User: My target is a bacterial PemK/MazF family toxin from a type II toxin-antitoxin system: MTATKPTQYRKGDVVLVSFPYTTDEGQTQTKRRPAVIISNDYNNARLDDVLLVPLTSNITRARREQTQVEVAMNSPEGQLGGLRLDSVIDCTVIATIPKTLLVNKIGEFPQEVMERIDQCLMIAMSIGRPVRAATDPDPEAGPAEEEDEPLEKRGGLKRSGTA

My starting binder is a nanobody: QVQLQESGGGLVQPGGSLRLSCAASGFTISENNMYWVRQAPEKGLEWVSTIRGDDGKIYYKDSVKGRFTVSRDNAKNTLYLQMNSLKPEDAAQYYCAARIDEDGLGYFYRGQGTQVTVSS

This is the structural model for those sequences.
């Protein structure tokens, strides 16, 4: 069975990415890491690169950060996303990656996860929510307040088994 | 080549029923996680159900429990979604999907989908 790459990558796809890195000995090697595509689908269809956020299994750093989304491996969204470990999407870590470095699609995140990611991206870049002016006289009639969603999941952490 | 082909969508009145089929080729559905997901116009992807390859357990989104039933015919390598008591909010493009583990790598595939329309 060949042809593991999809014909089109889409926002919300969880992909395995081959990241180059340099060892302490100066050698170039690659490591495969999961990441979620965050670029819009019009550009995903046309451009040679995508924007993505890598996933990490270091769940203890995720707590209470407004720019991070936790997804439990055993949740429905984690299973659909192809997670092998409880994972964090750290929206401060945004990369432009050539499609040639995408190894395969391992899953996709549903709307509720992607809405949380979108919010975290806007916070990380100080973009886009209408800021209530300090002089706005009617906060009860105003737009919805910004809230940090509680990061709820803390169980089920597995050891990082890859070297 | 892995392929997933959905069929069985159509127009139905509220309270009606449809059965969706997903014919799979290039892999064995009973050995792999299979999913039903859906997407309504102008909305994001929504998970509907999972059948796990390792133990065959089936999970449903709360809003469809008791109305939707997943099954598979392993001899035909086909996954089914029986949808009863359909509501307008169930109208969407429905996709089947598979996660296939090969040589330590996960590969995710989603079909082209079939349209379900619910209107009076």
């Amino acid at each position: 069975m060949t042809a593991t790459k999809p014909t089109q990558y889409r926002k919300g796809d969880v992909v395995l990415v081959s990241f180059p890195y340099t060892t302490d000995e100066g050698q170039t090697q690659t490591k495969r890491r999961p990441a979620v595509i965050i670029s819009n689908d019009y550009n995903n269809a046309r451009l040679d690169d995508v924007l993505l956020v890598p996933l990490t299994s270091n769940i203890t750093r995720a707590r209470r950060e407004q720019t991070q989304v936790e997804v439990a491996m055993n949740s429905p969204e984690g299973q659909l996303g192809g997670l092998r470990l409880d994972s964090v999407i750290d929206c401060t870590v945004i990369a432009t990656i050539p499609k040639t470095l995408l190894v395969n699609k391992i899953g996709e995140f549903p709307q509720e996860v992607m809405e949380r990611i979108d919010q975290c991206l806007m916070i990380a870049m100080s973009i886009g929510r209408p800021v209530r002016a300090a002089t706005d006289p009617d906060p009860e009639a105003g737009p919805a307040e910004e809230e940090d969603e509680p990061l709820e999941k803390r169980g089920g952490l597995k050891r990082s088994g890859t070297a | 080549q892995v392929q997933l082909q959905e069929s069985g969508g159509g127009l139905v009145q509220p309270g009606g029923s449809l059965r969706l089929s997903c014919a799979a080729s290039g892999f064995t559905i009973s050995e792999n996680n299979m999913y039903w997901v859906r997407q309504a116009p102008e909305k994001g992807l929504e998970w509907v159900s999972t059948i796990r390859g390792d133990d065959g357990k089936i999970y449903y989104k709360d809003s469809v429990k008791g109305r939707f039933t997943v099954s598979r015919d392993n001899a035909k390598n086909t996954l089914y979604l029986q949808m009863n008591s359909l509501k307008p909010e169930d109208a969407a493009q429905y996709y089947c999907a598979a996660r296939i583990d090969e040589d330590g790598l996960g590969y995710f595939y989603r079909g082209q989908g079939t349209q379900v329309t619910v209107s009076s």

Where do they meet?

Reply: The site spans the target's helical Pro76, Gln79, Leu80 and Gln111, a loop bearing Gly82 and Arg84, and a strand from Asn104 to Glu108. The binder's Tyr35 and Val37 rest on Leu80. Its Phe108, in CDR3, lies against both Leu80 and the strand, while its framework Arg110 forms a salt bridge with Glu108.

Numbering is sequential along each chain, not by an antibody scheme. Every structure, gain, loss and tie here is computed rather than measured.

User: Is binding gained or reduced with the binder mutation p.Leu105Val?

Reply: Reduced, in the prediction. Leu105 in CDR3 only grazes the target's Leu16, Arg32 and Arg84. Valine, which is shorter and branches nearer the backbone, packs against Leu16, so the contacts alone don't explain the loss.

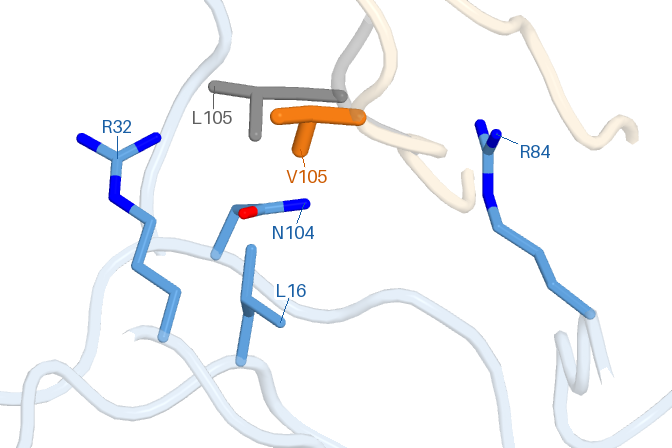
The mutation p.Leu105Val, with the old side chain gray, the new one orange, and target Leu16, Arg32, Arg84 and Asn104 blue. Each close-up shows one of several predicted models, with close polar atoms joined by dashes; the text follows the consensus of the predictions, so the two can differ.

User: How does the p.Gly106Glu candidate fare against the target compared with the parent sequence, the best design so far?

Reply: It is predicted to fare worse. Gly106 in CDR3 hydrogen-bonds through its backbone to target Asn104. Glutamate keeps that bond and adds packing and a salt bridge with target Arg84, but the binder shifts position. That rearrangement may cost more than the charge pair returns.

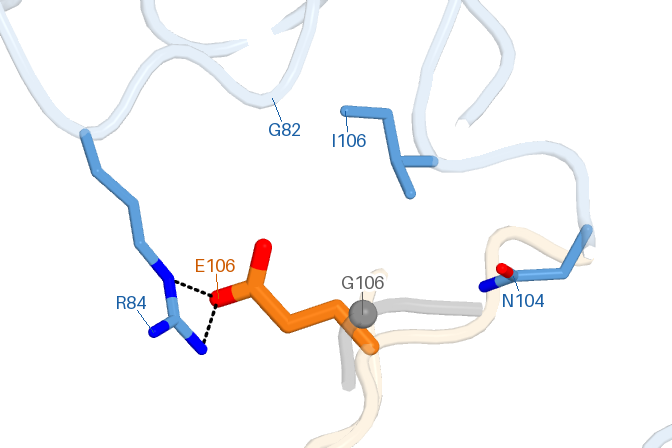
The mutation p.Gly106Glu beside target Gly82, Arg84, Asn104 and Ile106.

User: After p.Leu105Ile with p.Tyr109Pro, does binding go down?

Reply: Yes, predicted binding falls steeply. Both original CDR3 residues make only light contact, Tyr109 with the target's Ala3 and Thr4, yet the candidate cannot be placed reliably. Proline may distort the base of the loop, though the two effects can't be separated.

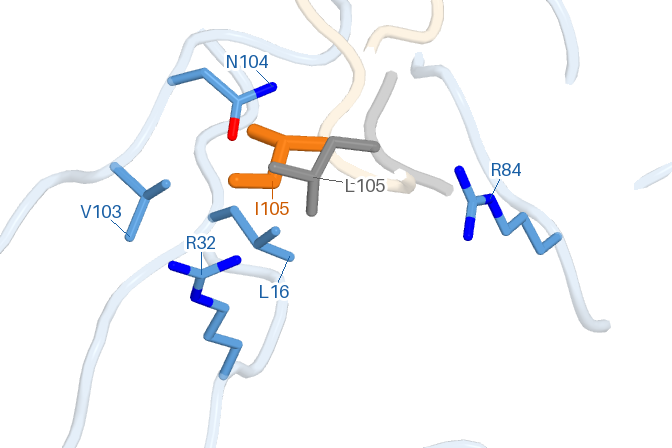
The mutation p.Leu105Ile, laid onto the parent's pose, near target Leu16, Arg32, Arg84, Val103 and Asn104.

User: Is binding gained or reduced with p.Arg99Tyr?

Reply: Greatly reduced, as modelled. Arg99 in CDR3 hydrogen-bonds to the backbone of target Gly82 and Ile106. With tyrosine, no dependable binding position emerges. Its large, rigid ring may not fit where the flexible arginine does.

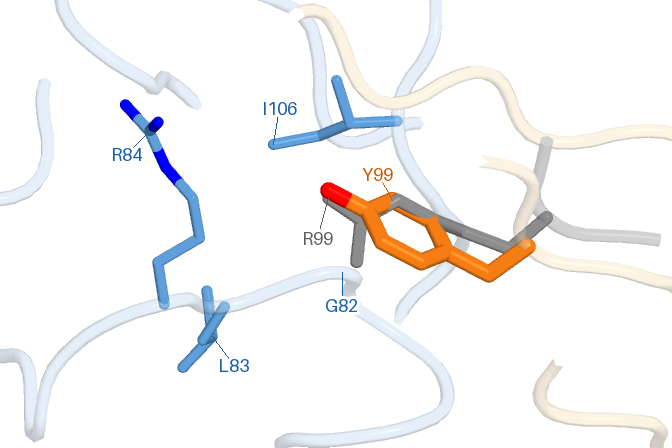
The mutation p.Arg99Tyr with target Gly82, Leu83, Arg84 and Ile106.

User: How does p.Arg99Asp compare with the parent sequence?

Reply: It fares worse in the prediction. Aspartate removes a positive charge close to target Arg84, but it loses both hydrogen bonds and only brushes target Gln79 and Ile106 as the binder moves. It is probably too short, and it has no side-chain hydrogen to donate to backbone carbonyls.

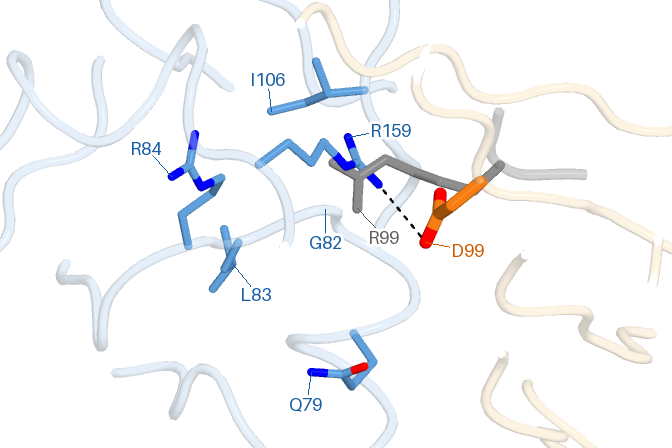
The mutation p.Arg99Asp among target Gln79, Gly82, Arg84 and Ile106.

User: Does binding drop after p.Leu105Phe?

Reply: Yes, the computed drop is large. Leucine's glancing contacts give way to a complex with no trustworthy arrangement. Since the smaller valine also loses ground, this position may depend on leucine's shape more than on hydrophobicity alone.

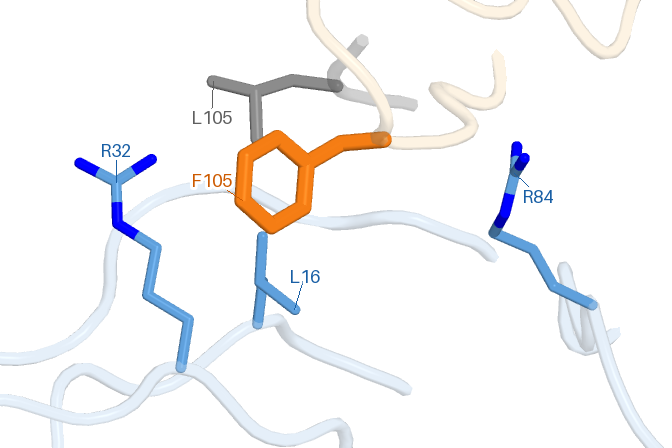
The mutation p.Leu105Phe near target Leu16, Arg32 and Arg84.

User: Is binding gained or reduced with p.Asn33His?

Reply: Neither; predicted binding is about the same. This CDR1 position just skims target Gln79 with either side chain, which suggests it contributes little. The parent sequence keeps Asn33.

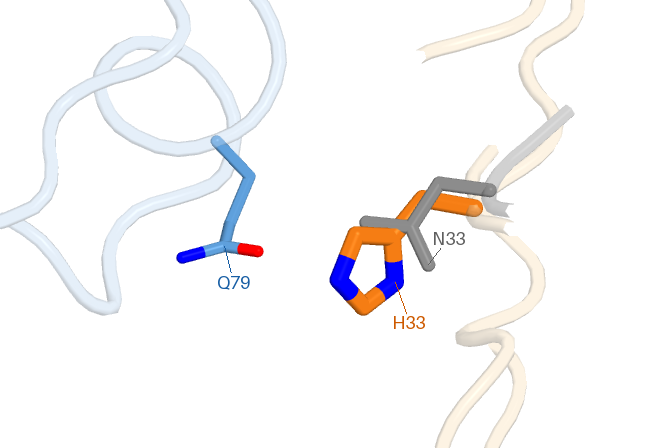
The mutation p.Asn33His beside target Gln79.

User: How does p.Tyr107Asn fare against the target?

Reply: It is predicted to fare better, and it becomes the parent sequence. Tyr107 in CDR3 leans on target Asn104. Asparagine keeps that contact and adds a hydrogen bond, so a compact amide seems a better partner for this polar strand residue.

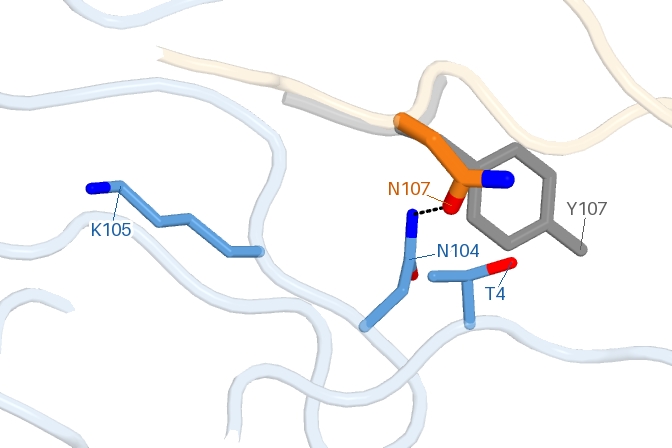
The mutation p.Tyr107Asn with target Thr4, Asn104 and Lys105.

User: After p.Arg52Lys with p.Asp103Glu, does binding go down?

Reply: No, predicted binding goes up instead, and both mutations join the parent sequence. In CDR2, Lys52 keeps arginine's hydrogen bond to target Gln79. In CDR3, Asp103 bonds to target Thr2, whereas Glu103 finds no lasting partner.

Elsewhere, binder Arg99 trades its bond to Gly82 for bonds to the target backbone at Gln79 and Leu80, and no longer sits near the like-charged Arg84. Binder Leu105 gains packing against target Asn104, while binder Trp47 loses packing against Leu80. The benefit may be indirect, and neither mutation can be credited alone.

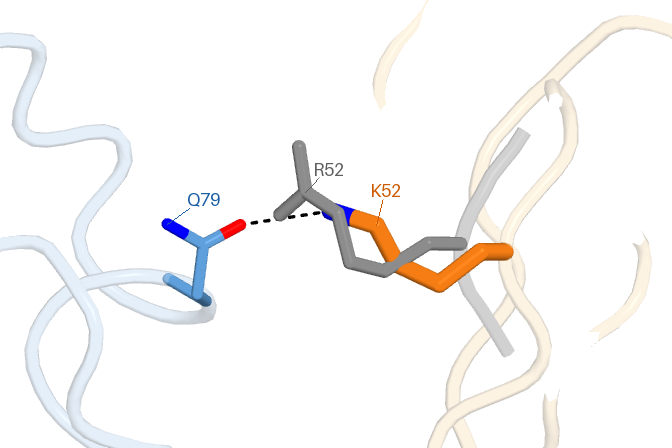
The mutation p.Arg52Lys beside target Gln79.

User: Is binding gained or reduced with p.Arg99Lys plus p.Phe108Pro?

Reply: Sharply reduced, by prediction. In the parent sequence, Arg99 bonds to the target backbone, while Phe108 covers target Leu80 and Lys105 through Glu108 and pairs backbone to backbone with Lys105. The candidate has no reliable placement. Proline lacks both the aromatic ring and a backbone NH, and lysine offers fewer hydrogen-bonding options than arginine, so either could contribute.

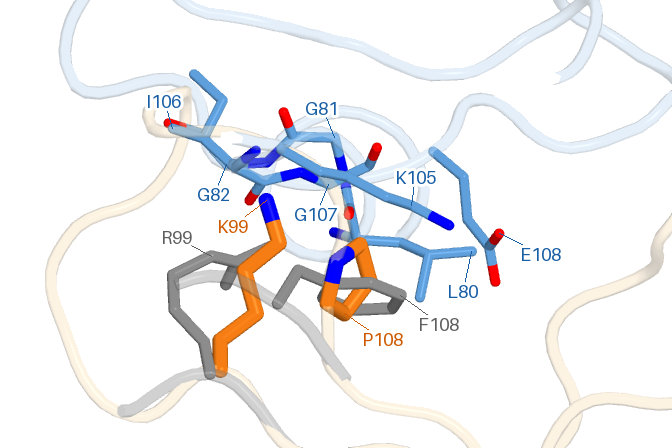
The mutations p.Arg99Lys and p.Phe108Pro, laid onto the parent's pose, with target Leu80 to Gly82 and Lys105 to Glu108.

User: How does p.Asn107His fare compared with the parent sequence?

Reply: Far worse, as computed. Histidine rests against target Asn104 without asparagine's hydrogen bond. Binder Gly106 gains a backbone bond to Asn104, but binder Arg99 loses its bonds to target Gln79, Leu80 and Ile106. As with tyrosine, a ring seems to suit this spot less well, and here the effect appears to spread across the loop.

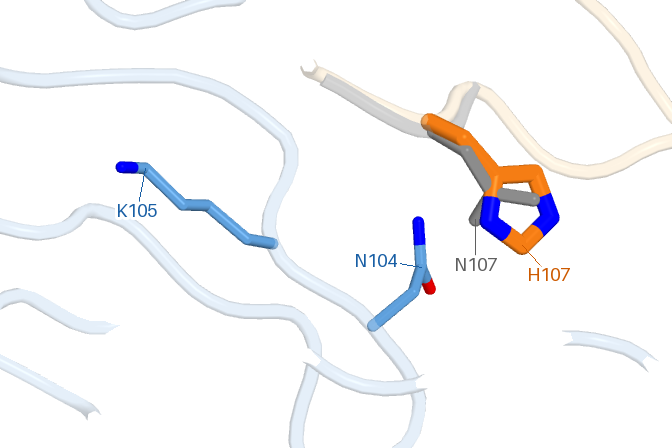
The mutation p.Asn107His, with the parent laid onto the new pose, near target Asn104 and Lys105.

User: Does binding fall after p.Arg99Tyr with p.Leu105Trp?

Reply: Yes, it is expected to fall a long way. The parent sequence has Arg99's bonds to the target backbone, and its Leu105 now sits against target Val103 and Asn104. With the two aromatic replacements, the binding position is uncertain. Tyr99 alone is already damaging in the starting design, so tryptophan's share is unclear.

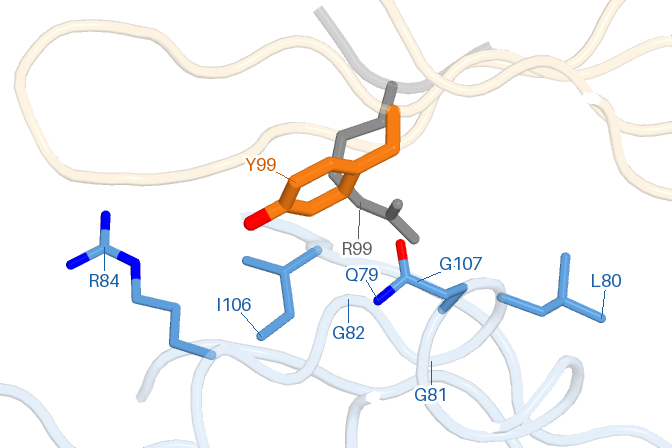
The mutation p.Arg99Tyr among target Gln79, Leu80, Gly82, Arg84 and Ile106.

User: Is binding gained or reduced with p.Leu105Trp plus p.Gly106Ser?

Reply: Much reduced, in the model. Trp105 lies against target Leu16 and Arg32 instead of Val103 and Asn104, and Ser106 makes a backbone bond to Asn104, which glycine only brushes in this parent sequence.

The binder shifts, and its Asn33 gains a bond to target Gln79. Its Arg99 exchanges bonds to the backbone of target Leu80 and Ile106 for one to Leu83, and comes close to the positive Arg84 again. The new contacts apparently fail to pay for that displacement, though neither mutation is isolated.

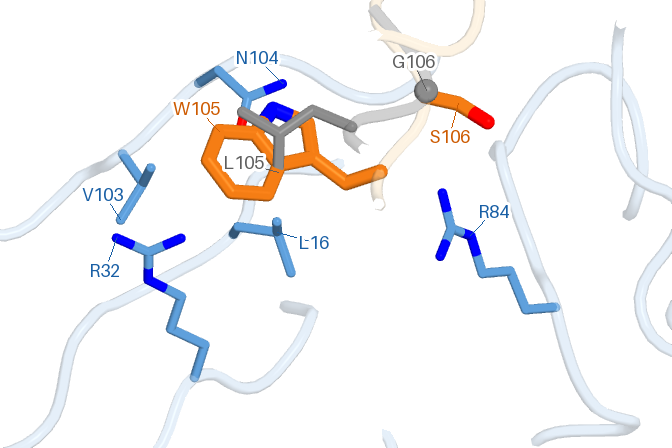
The mutations p.Leu105Trp and p.Gly106Ser, with the parent laid onto the new pose, near target Leu16, Arg32, Arg84, Val103 and Asn104.

User: How does the candidate with p.Asn107Gln and p.Phe108Gly fare?

Reply: It is predicted to fare far worse. Glutamine lengthens the amide that bonds to target Asn104, and glycine removes the ring spanning target Leu80 and the strand. No convincing complex results. Losing the ring is a plausible cause, but glutamine may matter too.

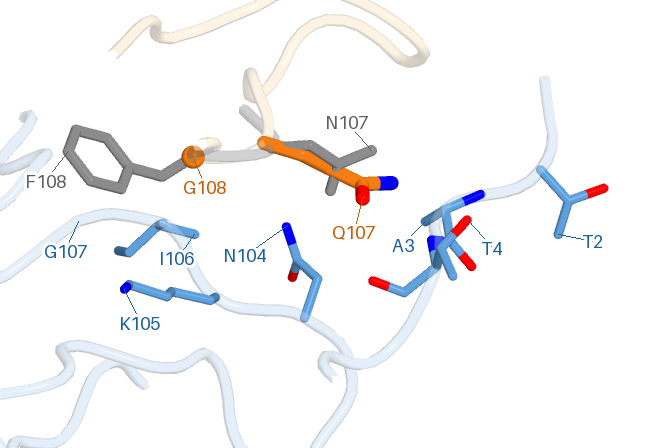
The mutations p.Asn107Gln and p.Phe108Gly, laid onto the parent's pose, with target Thr2 to Thr4 and Asn104 to Gly107.

User: After p.Arg99His, does binding go down?

Reply: No, predicted binding rises, and the mutation is carried forward. Histidine gives up arginine's bonds to target Gln79 and Leu80, but keeps the one to Ile106's backbone and packs against Leu80. Binder Arg110 also comes near target Arg10, a like charge that is unlikely to help. Histidine's small ring may combine packing with hydrogen-bond donation in a way that neither bulky tyrosine nor aspartate can.

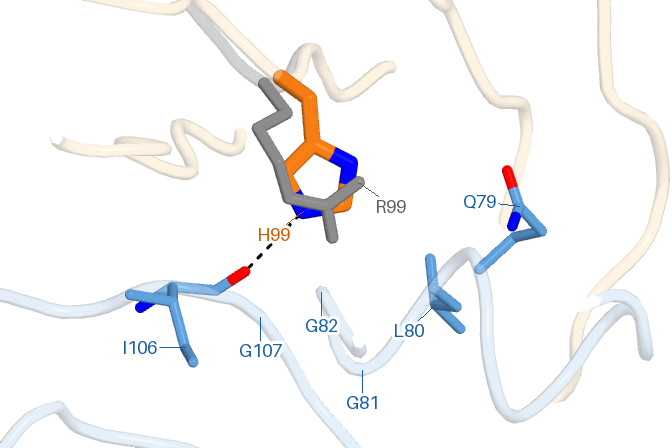
The mutation p.Arg99His with target Gln79 to Gly82, Ile106 and Gly107.

User: Which design comes out best overall?

Reply: The one carrying p.Arg52Lys, p.Arg99His, p.Asp103Glu and p.Tyr107Asn, which is predicted to bind far better than the start: QVQLQESGGGLVQPGGSLRLSCAASGFTISENNMYWVRQAPEKGLEWVSTIKGDDGKIYYKDSVKGRFTVSRDNAKNTLYLQMNSLKPEDAAQYYCAAHIDEEGLGNFYRGQGTQVTVSS

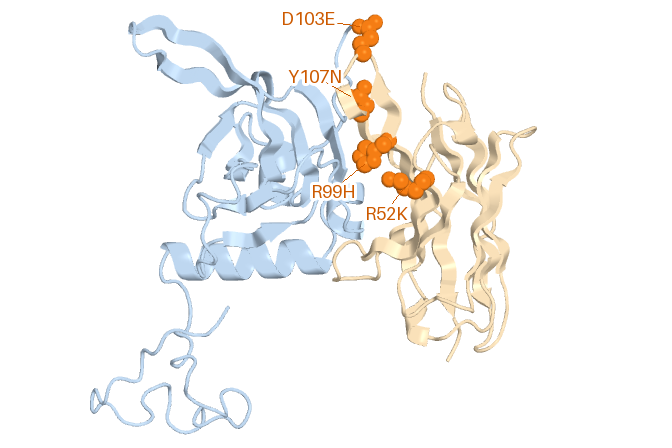
The whole final complex, with the target pale blue, the binder pale orange and side chains that differ from the start as orange spheres.

User: What does this target want from a binder?

Reply: The predictions favor hydrophobic cover for target Leu80, supplied by binder Tyr35, Val37, His99 and Phe108, together with hydrogen bonds along the target's strand. In CDR3, that means a compact donor ring at 99 for Ile106's backbone, a short amide at 107 for Asn104, and probably an aromatic at 108, although that position changes only in paired mutations.

Around this core, binder Lys52 bonds to target Gln79, Trp47 rests on Pro76, the backbones of Gly44 and Leu45 hold Gln111, and Arg110 pairs with Glu108. The framework contacts among these are not tested by mutation.

The predictions also favor keeping binder Leu105 and Gly106, and avoiding tyrosine or aspartate at 99, rings at 107 and, less certainly, proline at 108 or 109. An added salt bridge or a larger hydrophobic side chain brings no predicted gain here when the binder shifts out of place.